Edits to a minibinder against flagellar FliJ

The target is the flagellar FliJ protein of a Gemmatimonadota bacterium, possibly a single domain of it.

Target sequence: MKPFKFSLQRILDLRAAAERQQASALGDALQHEATQRRTSEAQAEQLEHVHEQVEQQTGTHPAAAGLHHAYRLTVDAAEARLEAVEDALREAEGRRAEEDQLFAEARMARRTLEKLRERREADHALETGREEQRDLDELTRPSPKDPDMERTA

Starting binder sequence: DSERLREYAAEFIRRVASGEYSREELDSSADLFERISRRLFEEAAELSRDDDGSYERRRRLIRAMNAFASMLLAVLVALDD

A model of the two together, with the target as the first chain:
Amino acid sequence: MKPFKFSLQRILDLRAAAERQQASALGDALQHEATQRRTSEAQAEQLEHVHEQVEQQTGTHPAAAGLHHAYRLTVDAAEARLEAVEDALREAEGRRAEEDQLFAEARMARRTLEKLRERREADHALETGREEQRDLDELTRPSPKDPDMERTA
Amino acid sequence: DSERLREYAAEFIRRVASGEYSREELDSSADLFERISRRLFEEAAELSRDDDGSYERRRRLIRAMNAFASMLLAVLVALDD
């Protein structure tokens, strides 16, 4: 006559909500990381084009001192931009790794309480069954000298 | 301040485990901590739509949620006794 009631249901519900929220945050971080990776790849291609332009210039005309300086400034600028986008990608990767960790923790926290709930449901069912067996034993206790008294209790 | 809240939560959890609070105090604390935890979840969820400098504030809210959720768990376990 005692329905099972999980005393920790309130915190289990909160942990389930936190897990869903953290899954959404991880999805956002994955998308941001993917965007930064594309930006880094595009800038790496741009730097390659700058190097190819320099090779073509060298094969066309002997360079004057002013041309060498202008080329160096252009290459330096492209390299600085690549470094900046690579730094942004590393930051996005770190942020995504952190959201990964937070999601794993939230999932484990929810799963731990789910396992506890399952165990308590099983224990409650066993205890209810023992109470019913004791009650039946009292109601069916033989009054006369019945040979069937050797049944288990 | 998240450091101060974490220290408060740890001390509160120790006091609950030592049996320092009445059942009525534990019931009131459970209701309070659940409401606070839910509000913090809701506020953090709204910040996750902001993709600017709100990232650090969202993390502070998550830490606060975890502190209150830990205190709630301790109270509910004690009420189970």

All structures and binding outcomes below are computed, and none has been measured.

1. The first variant carries Glu34→Leu in binder helix 2, where the glutamate lies against target Arg10 and forms a salt bridge with it. The edit is computed to be unfavorable. The binder shifts, Leu34 meets target Leu8, Ile11 and Leu113, and binder Asp31 also loses its bridge to Arg10. The new nonpolar contacts apparently cannot replace the charge pairing.

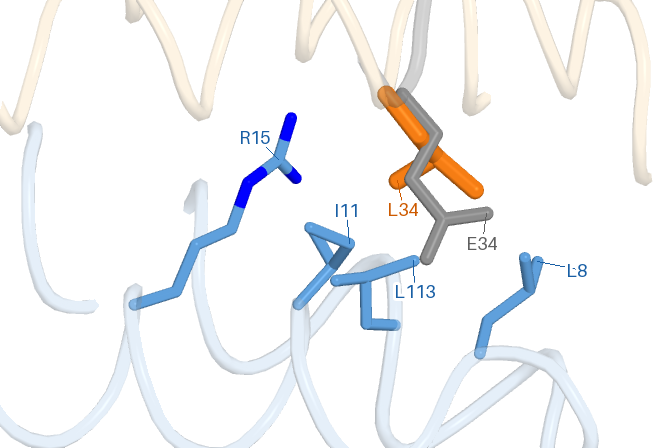
Glu34→Leu near target Leu8, Ile11, Arg15 and Leu113, with the old binder laid onto the new pose (old side chain gray, new one orange, target residues blue). Dashes in these pictures mark polar contacts in a single prediction; a bond that most other predictions lack is treated as absent in the text.

2. Glu34→Leu is combined with Tyr55→Arg and Val77→Ile in helix 3. Tyr55 rests on target Arg95 and hydrogen-bonds to target Glu99, while Val77 touches target Leu8. The predicted effect is neutral, and the starting design remains the baseline. Leu34 stays against Arg10, Arg55 sits beside the like-charged Arg95, and Ile77 loses hold of Leu8. Binder Arg49 gains a hydrogen bond to target Ser24, but the contacts do not explain why the losses cost so little.

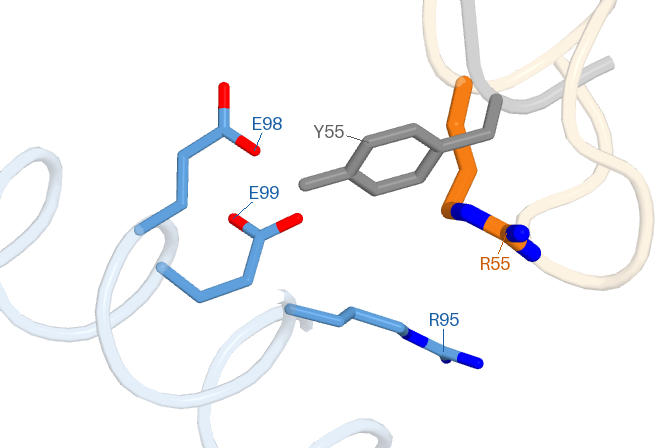
Tyr55→Arg with target Arg95, Glu98 and Glu99.

3. Glu34→Leu now comes with Val75→Ala and Val77→Ala. Glu34 pairs with target Arg10 and Val77 meets target Leu8, whereas Val75 has no lasting contact. The modelled interaction gets much weaker. The binder cannot be placed reliably, so neither new contacts nor individual blame can be assigned.

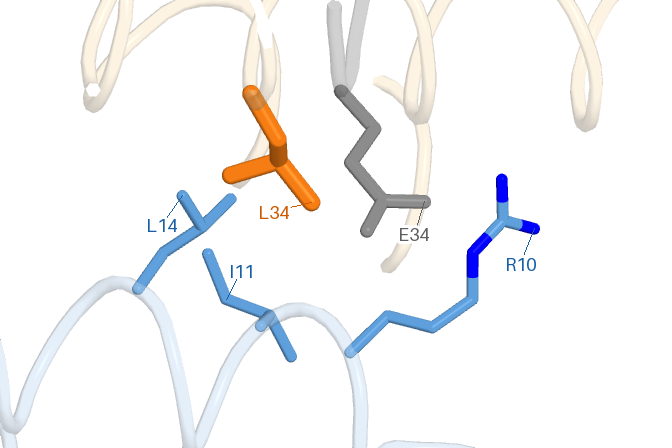
Glu34→Leu near target Arg10, Ile11 and Leu14, with the variant laid onto the earlier design's pose.

4. Ala69→Asn replaces a helix 3 residue that only grazes target Ile11. The edit is expected to enhance affinity, and the variant becomes the baseline. Asn69 settles against Ile11, although binder Phe41 leaves target Ala18. The larger side chain probably fills space that alanine leaves open.

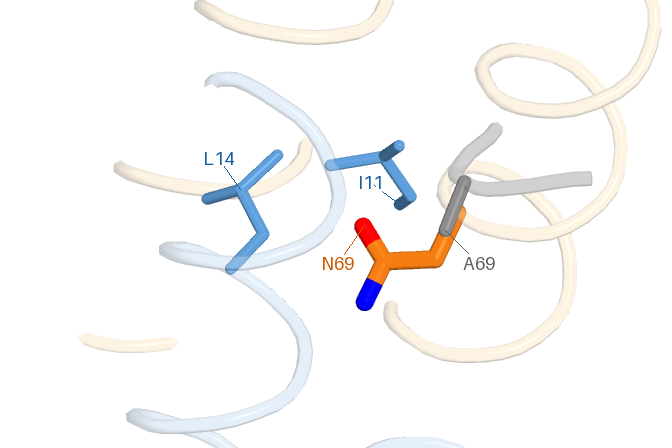
Ala69→Asn with target Ile11 and Leu14.

5. In helix 2, Ala30→Val enlarges a residue that brushes target Arg10. The predicted effect is strongly negative. Val30 finds no stable partner, and binder Asn69 and Leu73 lose target Ile11, while binder Phe41 gains target Leu14 and Ala18. A β-branched side chain, less suited to a helix than alanine, may disturb how the binder seats.

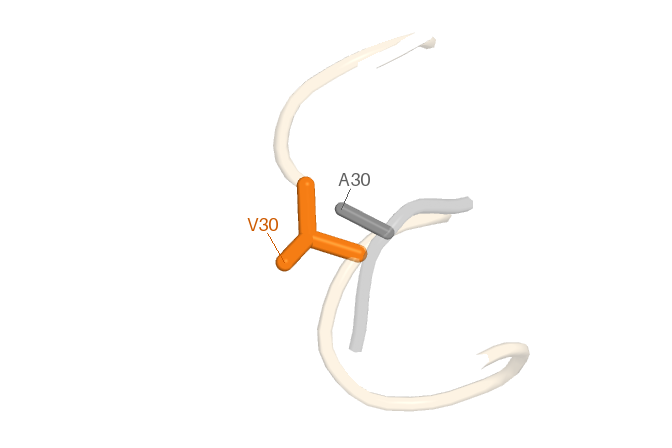
Ala30→Val with the old binder laid onto the new pose and no target residue close enough to draw.

6. Ser70→Asp alters a helix 3 position with no persistent target contact. The modelled interaction gets stronger, and the edit joins the baseline. Asp70 forms a salt bridge with target Arg15, while the bridge from binder Arg49 to target Asp28 disappears. Giving Arg15 an acidic partner likely accounts for the gain.

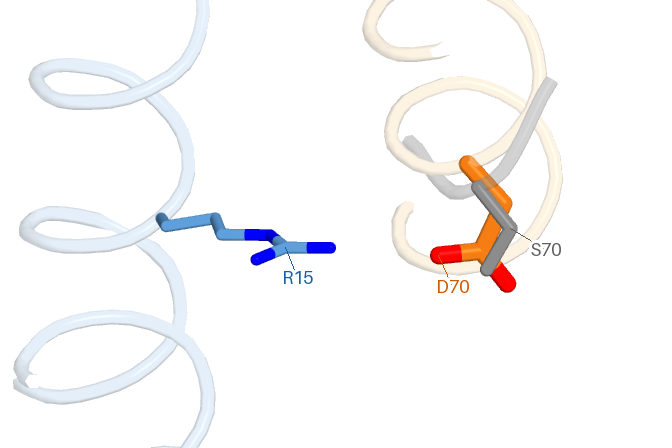
Ser70→Asp with target Arg15.

7. Glu34→Leu is applied alone to this baseline, in which the glutamate bridges to target Arg10 and also touches target Leu14. It is expected to reduce affinity sharply. The binder moves, Leu34 meets target Ile11, binder Asp31 loses Arg10, and binder Arg38 comes near that same positive residue. As in variant 1, Glu34 seems to help hold helix 2 in register.

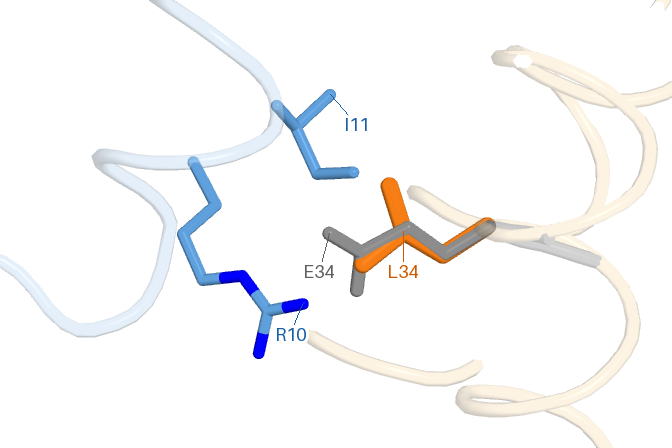
Glu34→Leu near target Arg10 and Ile11, with the old binder laid onto the new pose.

8. Ala30→Leu changes a binder residue whose backbone now hydrogen-bonds to target Arg10. This is computed to be highly unfavorable, and no dependable binding arrangement emerges. Leucine suits helices well, so bulk is a better explanation than β-branching for both results at this position.

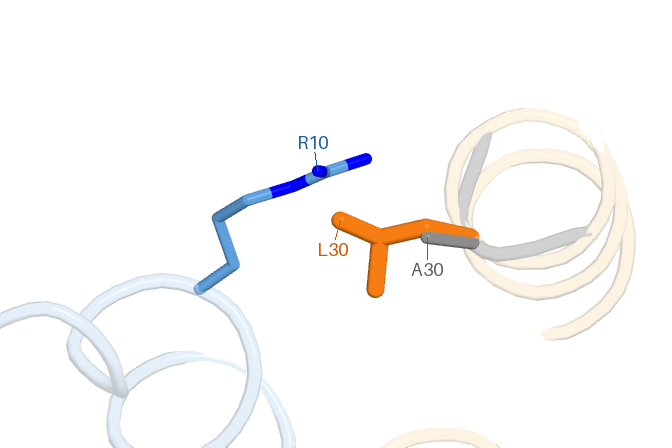
Ala30→Leu near target Arg10, with the variant laid onto the earlier design's pose.

9. Asp50→Glu lengthens a residue in the loop between binder helices 2 and 3 that has no regular target partner. Predicted affinity is essentially unchanged, and the edit is not kept. Glu50 also stays unengaged. Binder Arg49 gains target Ala25 and Asp28 while binder Glu34 and Ser37 lose target Leu14, changes that may offset each other.

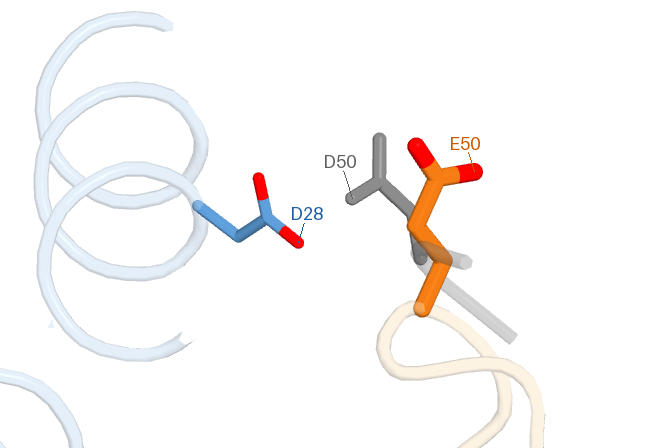
Asp50→Glu with target Asp28.

10. Arg49→Pro replaces the neighboring loop residue, which lacks a consistent contact in the baseline. The modelled interaction holds about level, so the baseline stands. Pro49 leans on target Asp28. The loop evidently accepts a rigid residue, but this contact alone seems to add little.

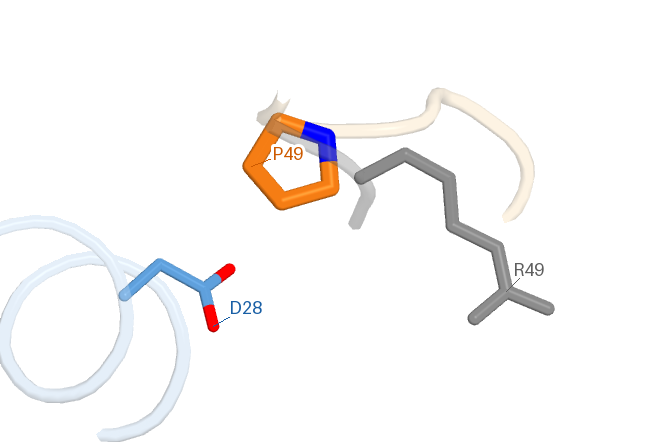
Arg49→Pro with target Asp28.

11. Glu34→Leu, Ser37→Ala and Arg38→Gln are made together in helix 2. All three original residues touch target Leu14, and Glu34 also pairs with target Arg10. The predicted effect is markedly negative. In a shifted pose, Leu34 meets target Ile11, Gln38 keeps Leu14, Ala37 scarcely reaches it, and binder Asp31 loses Arg10. This resembles variant 7, so Glu34→Leu could be enough to explain it.

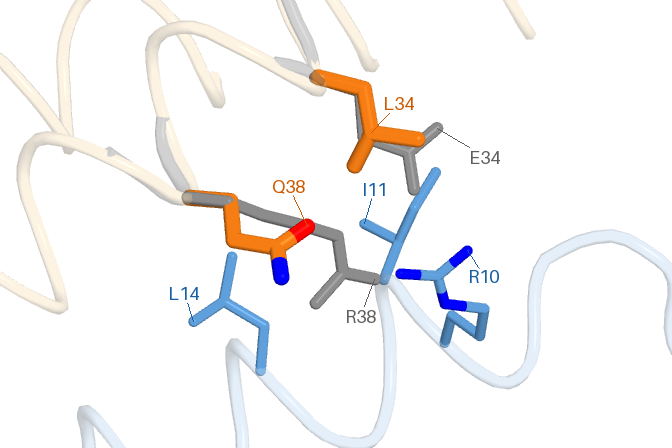
Glu34→Leu and Arg38→Gln near target Arg10, Ile11 and Leu14, with the old binder laid onto the new pose.

12. Arg49→Pro is joined by Asp50→Asn and Ile62→Val. Neither original loop residue holds a contact, and Ile62 in helix 3 lies against target Gln21. The combination is computed to be favorable, and all three edits enter the baseline. Pro49 nestles against target Ala25, Asp28 and Glu99. Asn50 touches target His32, hydrogen-bonds to the backbone of target Asp28, and makes a backbone hydrogen bond with target Arg95. Val62 meets target Leu102. A stiffer loop without the charge at position 50 may dock more easily near acidic residues, but no single edit can be credited.

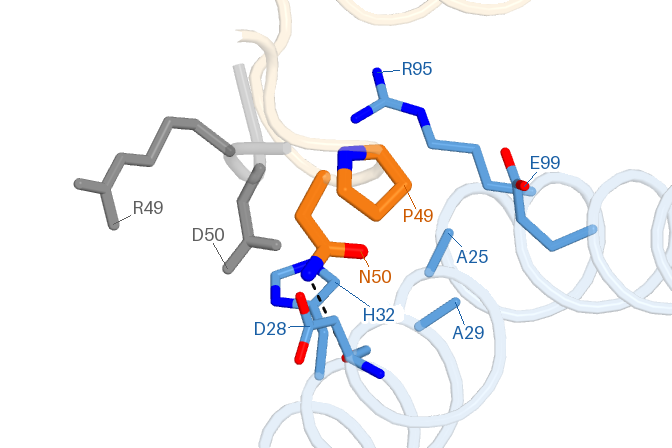
Arg49→Pro and Asp50→Asn near target Ala25, Asp28, Ala29, His32, Arg95 and Glu99, with the old binder laid onto the new pose.

13. Arg58→Lys changes a helix 3 residue that hydrogen-bonds to target Gln22 and forms a salt bridge with target Glu99. The modelled interaction gets weaker. Lys58 keeps neither partner, and binder Pro49 loses target Ala25 and Glu99. Charge alone appears insufficient: arginine's longer reach and broad guanidinium group probably let it serve both partners.

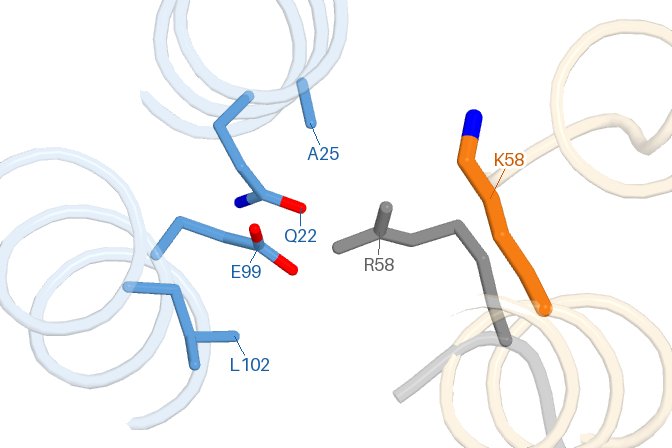
Arg58→Lys with target Gln22, Ala25, Glu99 and Leu102.

14. Ser37→Ala removes the hydroxyl from a helix 2 residue now only in glancing contact with target Leu14. The edit is expected to reduce affinity. Ala37 makes no sustained contact, and so small a difference does not clearly explain the result.

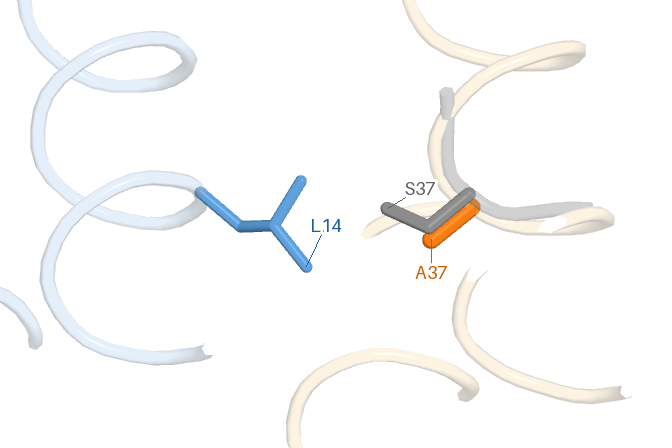
Ser37→Ala with target Leu14.

15. This variant combines Leu47→Gln in the loop with Tyr55→Arg and Asn69→Ser. Leu47 has no fixed target partner, Tyr55 rests on target Arg95, and Asn69 on target Ile11. The modelled interaction becomes far weaker. Gln47 remains free, Arg55 bridges to target Glu98 but sits close to Arg95, and Ser69 trades Ile11 for a hydrogen bond to target Arg15. Repulsion and lost packing are both plausible causes, and this variant cannot separate them.

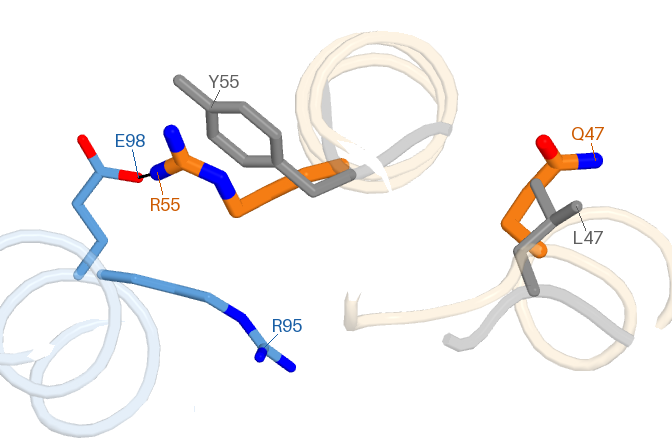
Tyr55→Arg and Leu47→Gln with target Arg95 and Glu98.

16. Glu7→Arg in helix 1 accompanies Ser28→Arg and Ala45→Gly in helix 2. Of the original residues, only Ala45 even skims the target, at Gln21. The computed effect is negligible, and none of the edits is retained. Neither arginine engages the target and Gly45 stays marginal, consistent with positions outside the main interface.

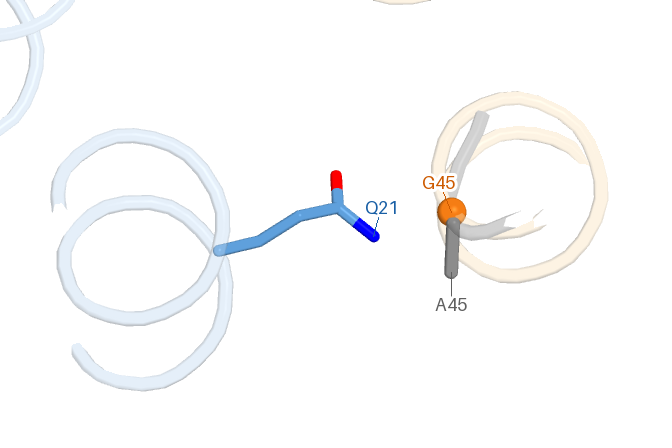
Ala45→Gly with target Gln21.

17. Asn50→Asp, Tyr55→Arg and Arg58→Gln are applied together. Asn50 contacts target Asp28, His32 and Arg95, Tyr55 lies on Arg95, and Arg58 holds target Gln22 and Glu99. The set is expected to reduce affinity greatly. Asp50 disengages, Arg55 again faces Arg95, and Gln58 only just reaches target Gln21. The loss of polar anchors in and near the loop is a likely cause, though each edit's share is unknown.

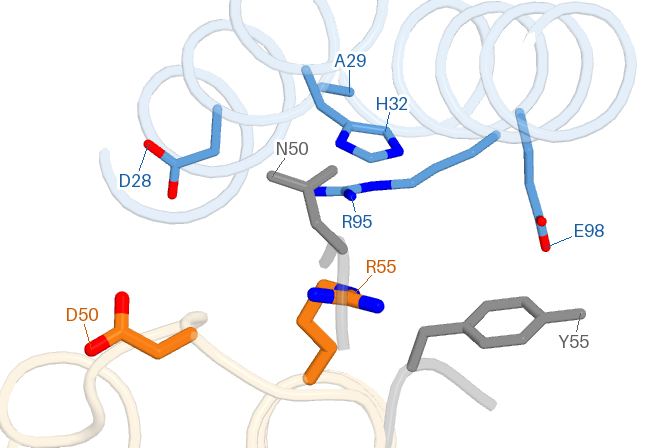
Tyr55→Arg and Asn50→Asp with target Asp28, Ala29, His32, Arg95 and Glu98.

18. Arg63→Val replaces a helix 3 residue in faint contact with target Leu102 and Glu105. The prediction shows no appreciable change, and the baseline is kept. Val63 does not engage the target, suggesting that the arginine contributes little.

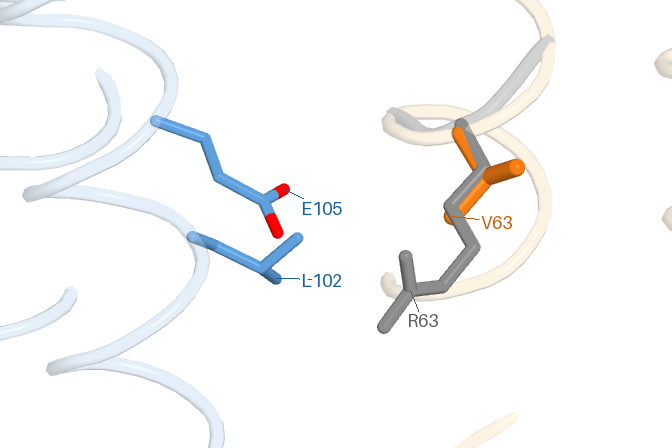
Arg63→Val with target Leu102 and Glu105.

19. Asn69→Ser, made alone, shortens the binder side chain that rests on target Ile11. The predicted effect is strongly negative. Ser69 hydrogen-bonds to target Arg15 but gives up Ile11, and binder Leu76 replaces Val77 against target Leu8. Since both alanine and serine fare worse than asparagine, reaching Ile11 probably matters more than adding hydrogen bonds. This edit could also account for much of the drop in variant 15.

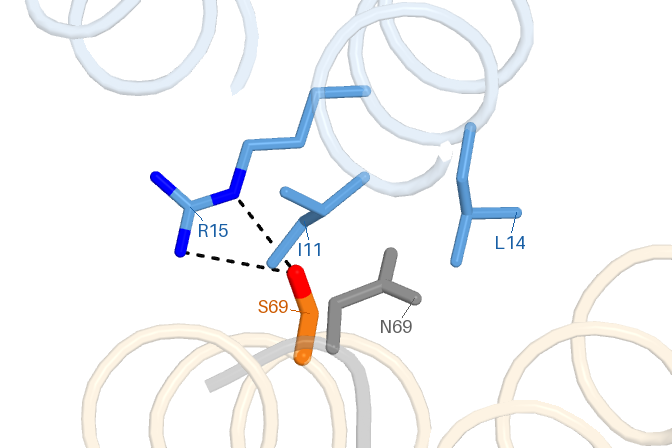
Asn69→Ser with target Ile11, Leu14 and Arg15.

The best design overall is variant 12, which differs from the start by Arg49→Pro, Asp50→Asn, Ile62→Val, Ala69→Asn and Ser70→Asp. Its predicted interaction is far stronger than the starting design's, and its interface is modelled with confidence.

Final binder sequence: DSERLREYAAEFIRRVASGEYSREELDSSADLFERISRRLFEEAAELSPNDDGSYERRRRLVRAMNAFNDMLLAVLVALDD

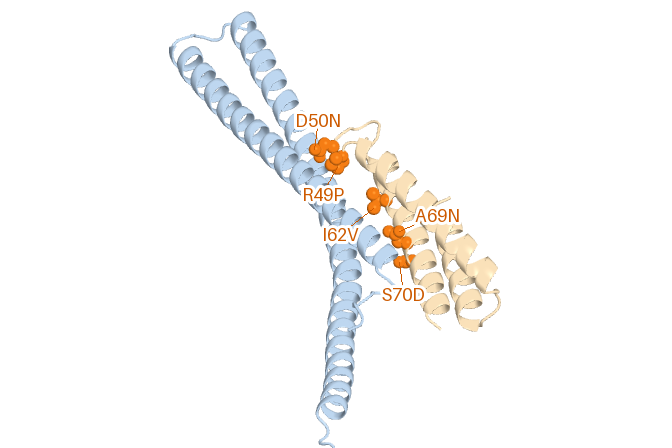
The final complex, with the target pale blue, the binder pale orange and side chains that differ from the start as orange spheres.

For this target, the predictions favor a nonpolar patch flanked by matched charges. Binder Asn69, Leu72, Leu73 and Leu76 cover target Ile11, with Val77 on target Leu8 and Phe41 and Met65 on target Ala18. Acidic side chains suit the surrounding target arginines: Asp31 and Glu34 for Arg10, Asp70 for Arg15, and Asp80 for Arg120. Toward the loop, binder Arg58 engages target Gln22 and Glu99, binder Arg59 pairs with target Glu98, and binder Tyr55 and Asp52 meet target Arg95. Pro49, Asn50 and Val62 are favored as a set. Several of these contacts, including those of Asp31 and Asp80, are never tested by a direct edit.

The predictions argue against enlarging binder Ala30, replacing Glu34 with leucine, trimming Ser37 to alanine, shortening Asn69, or exchanging Arg58 even for lysine. Arginine at binder position 55 brings like charges together and appears in no improved variant, although it is never tested alone.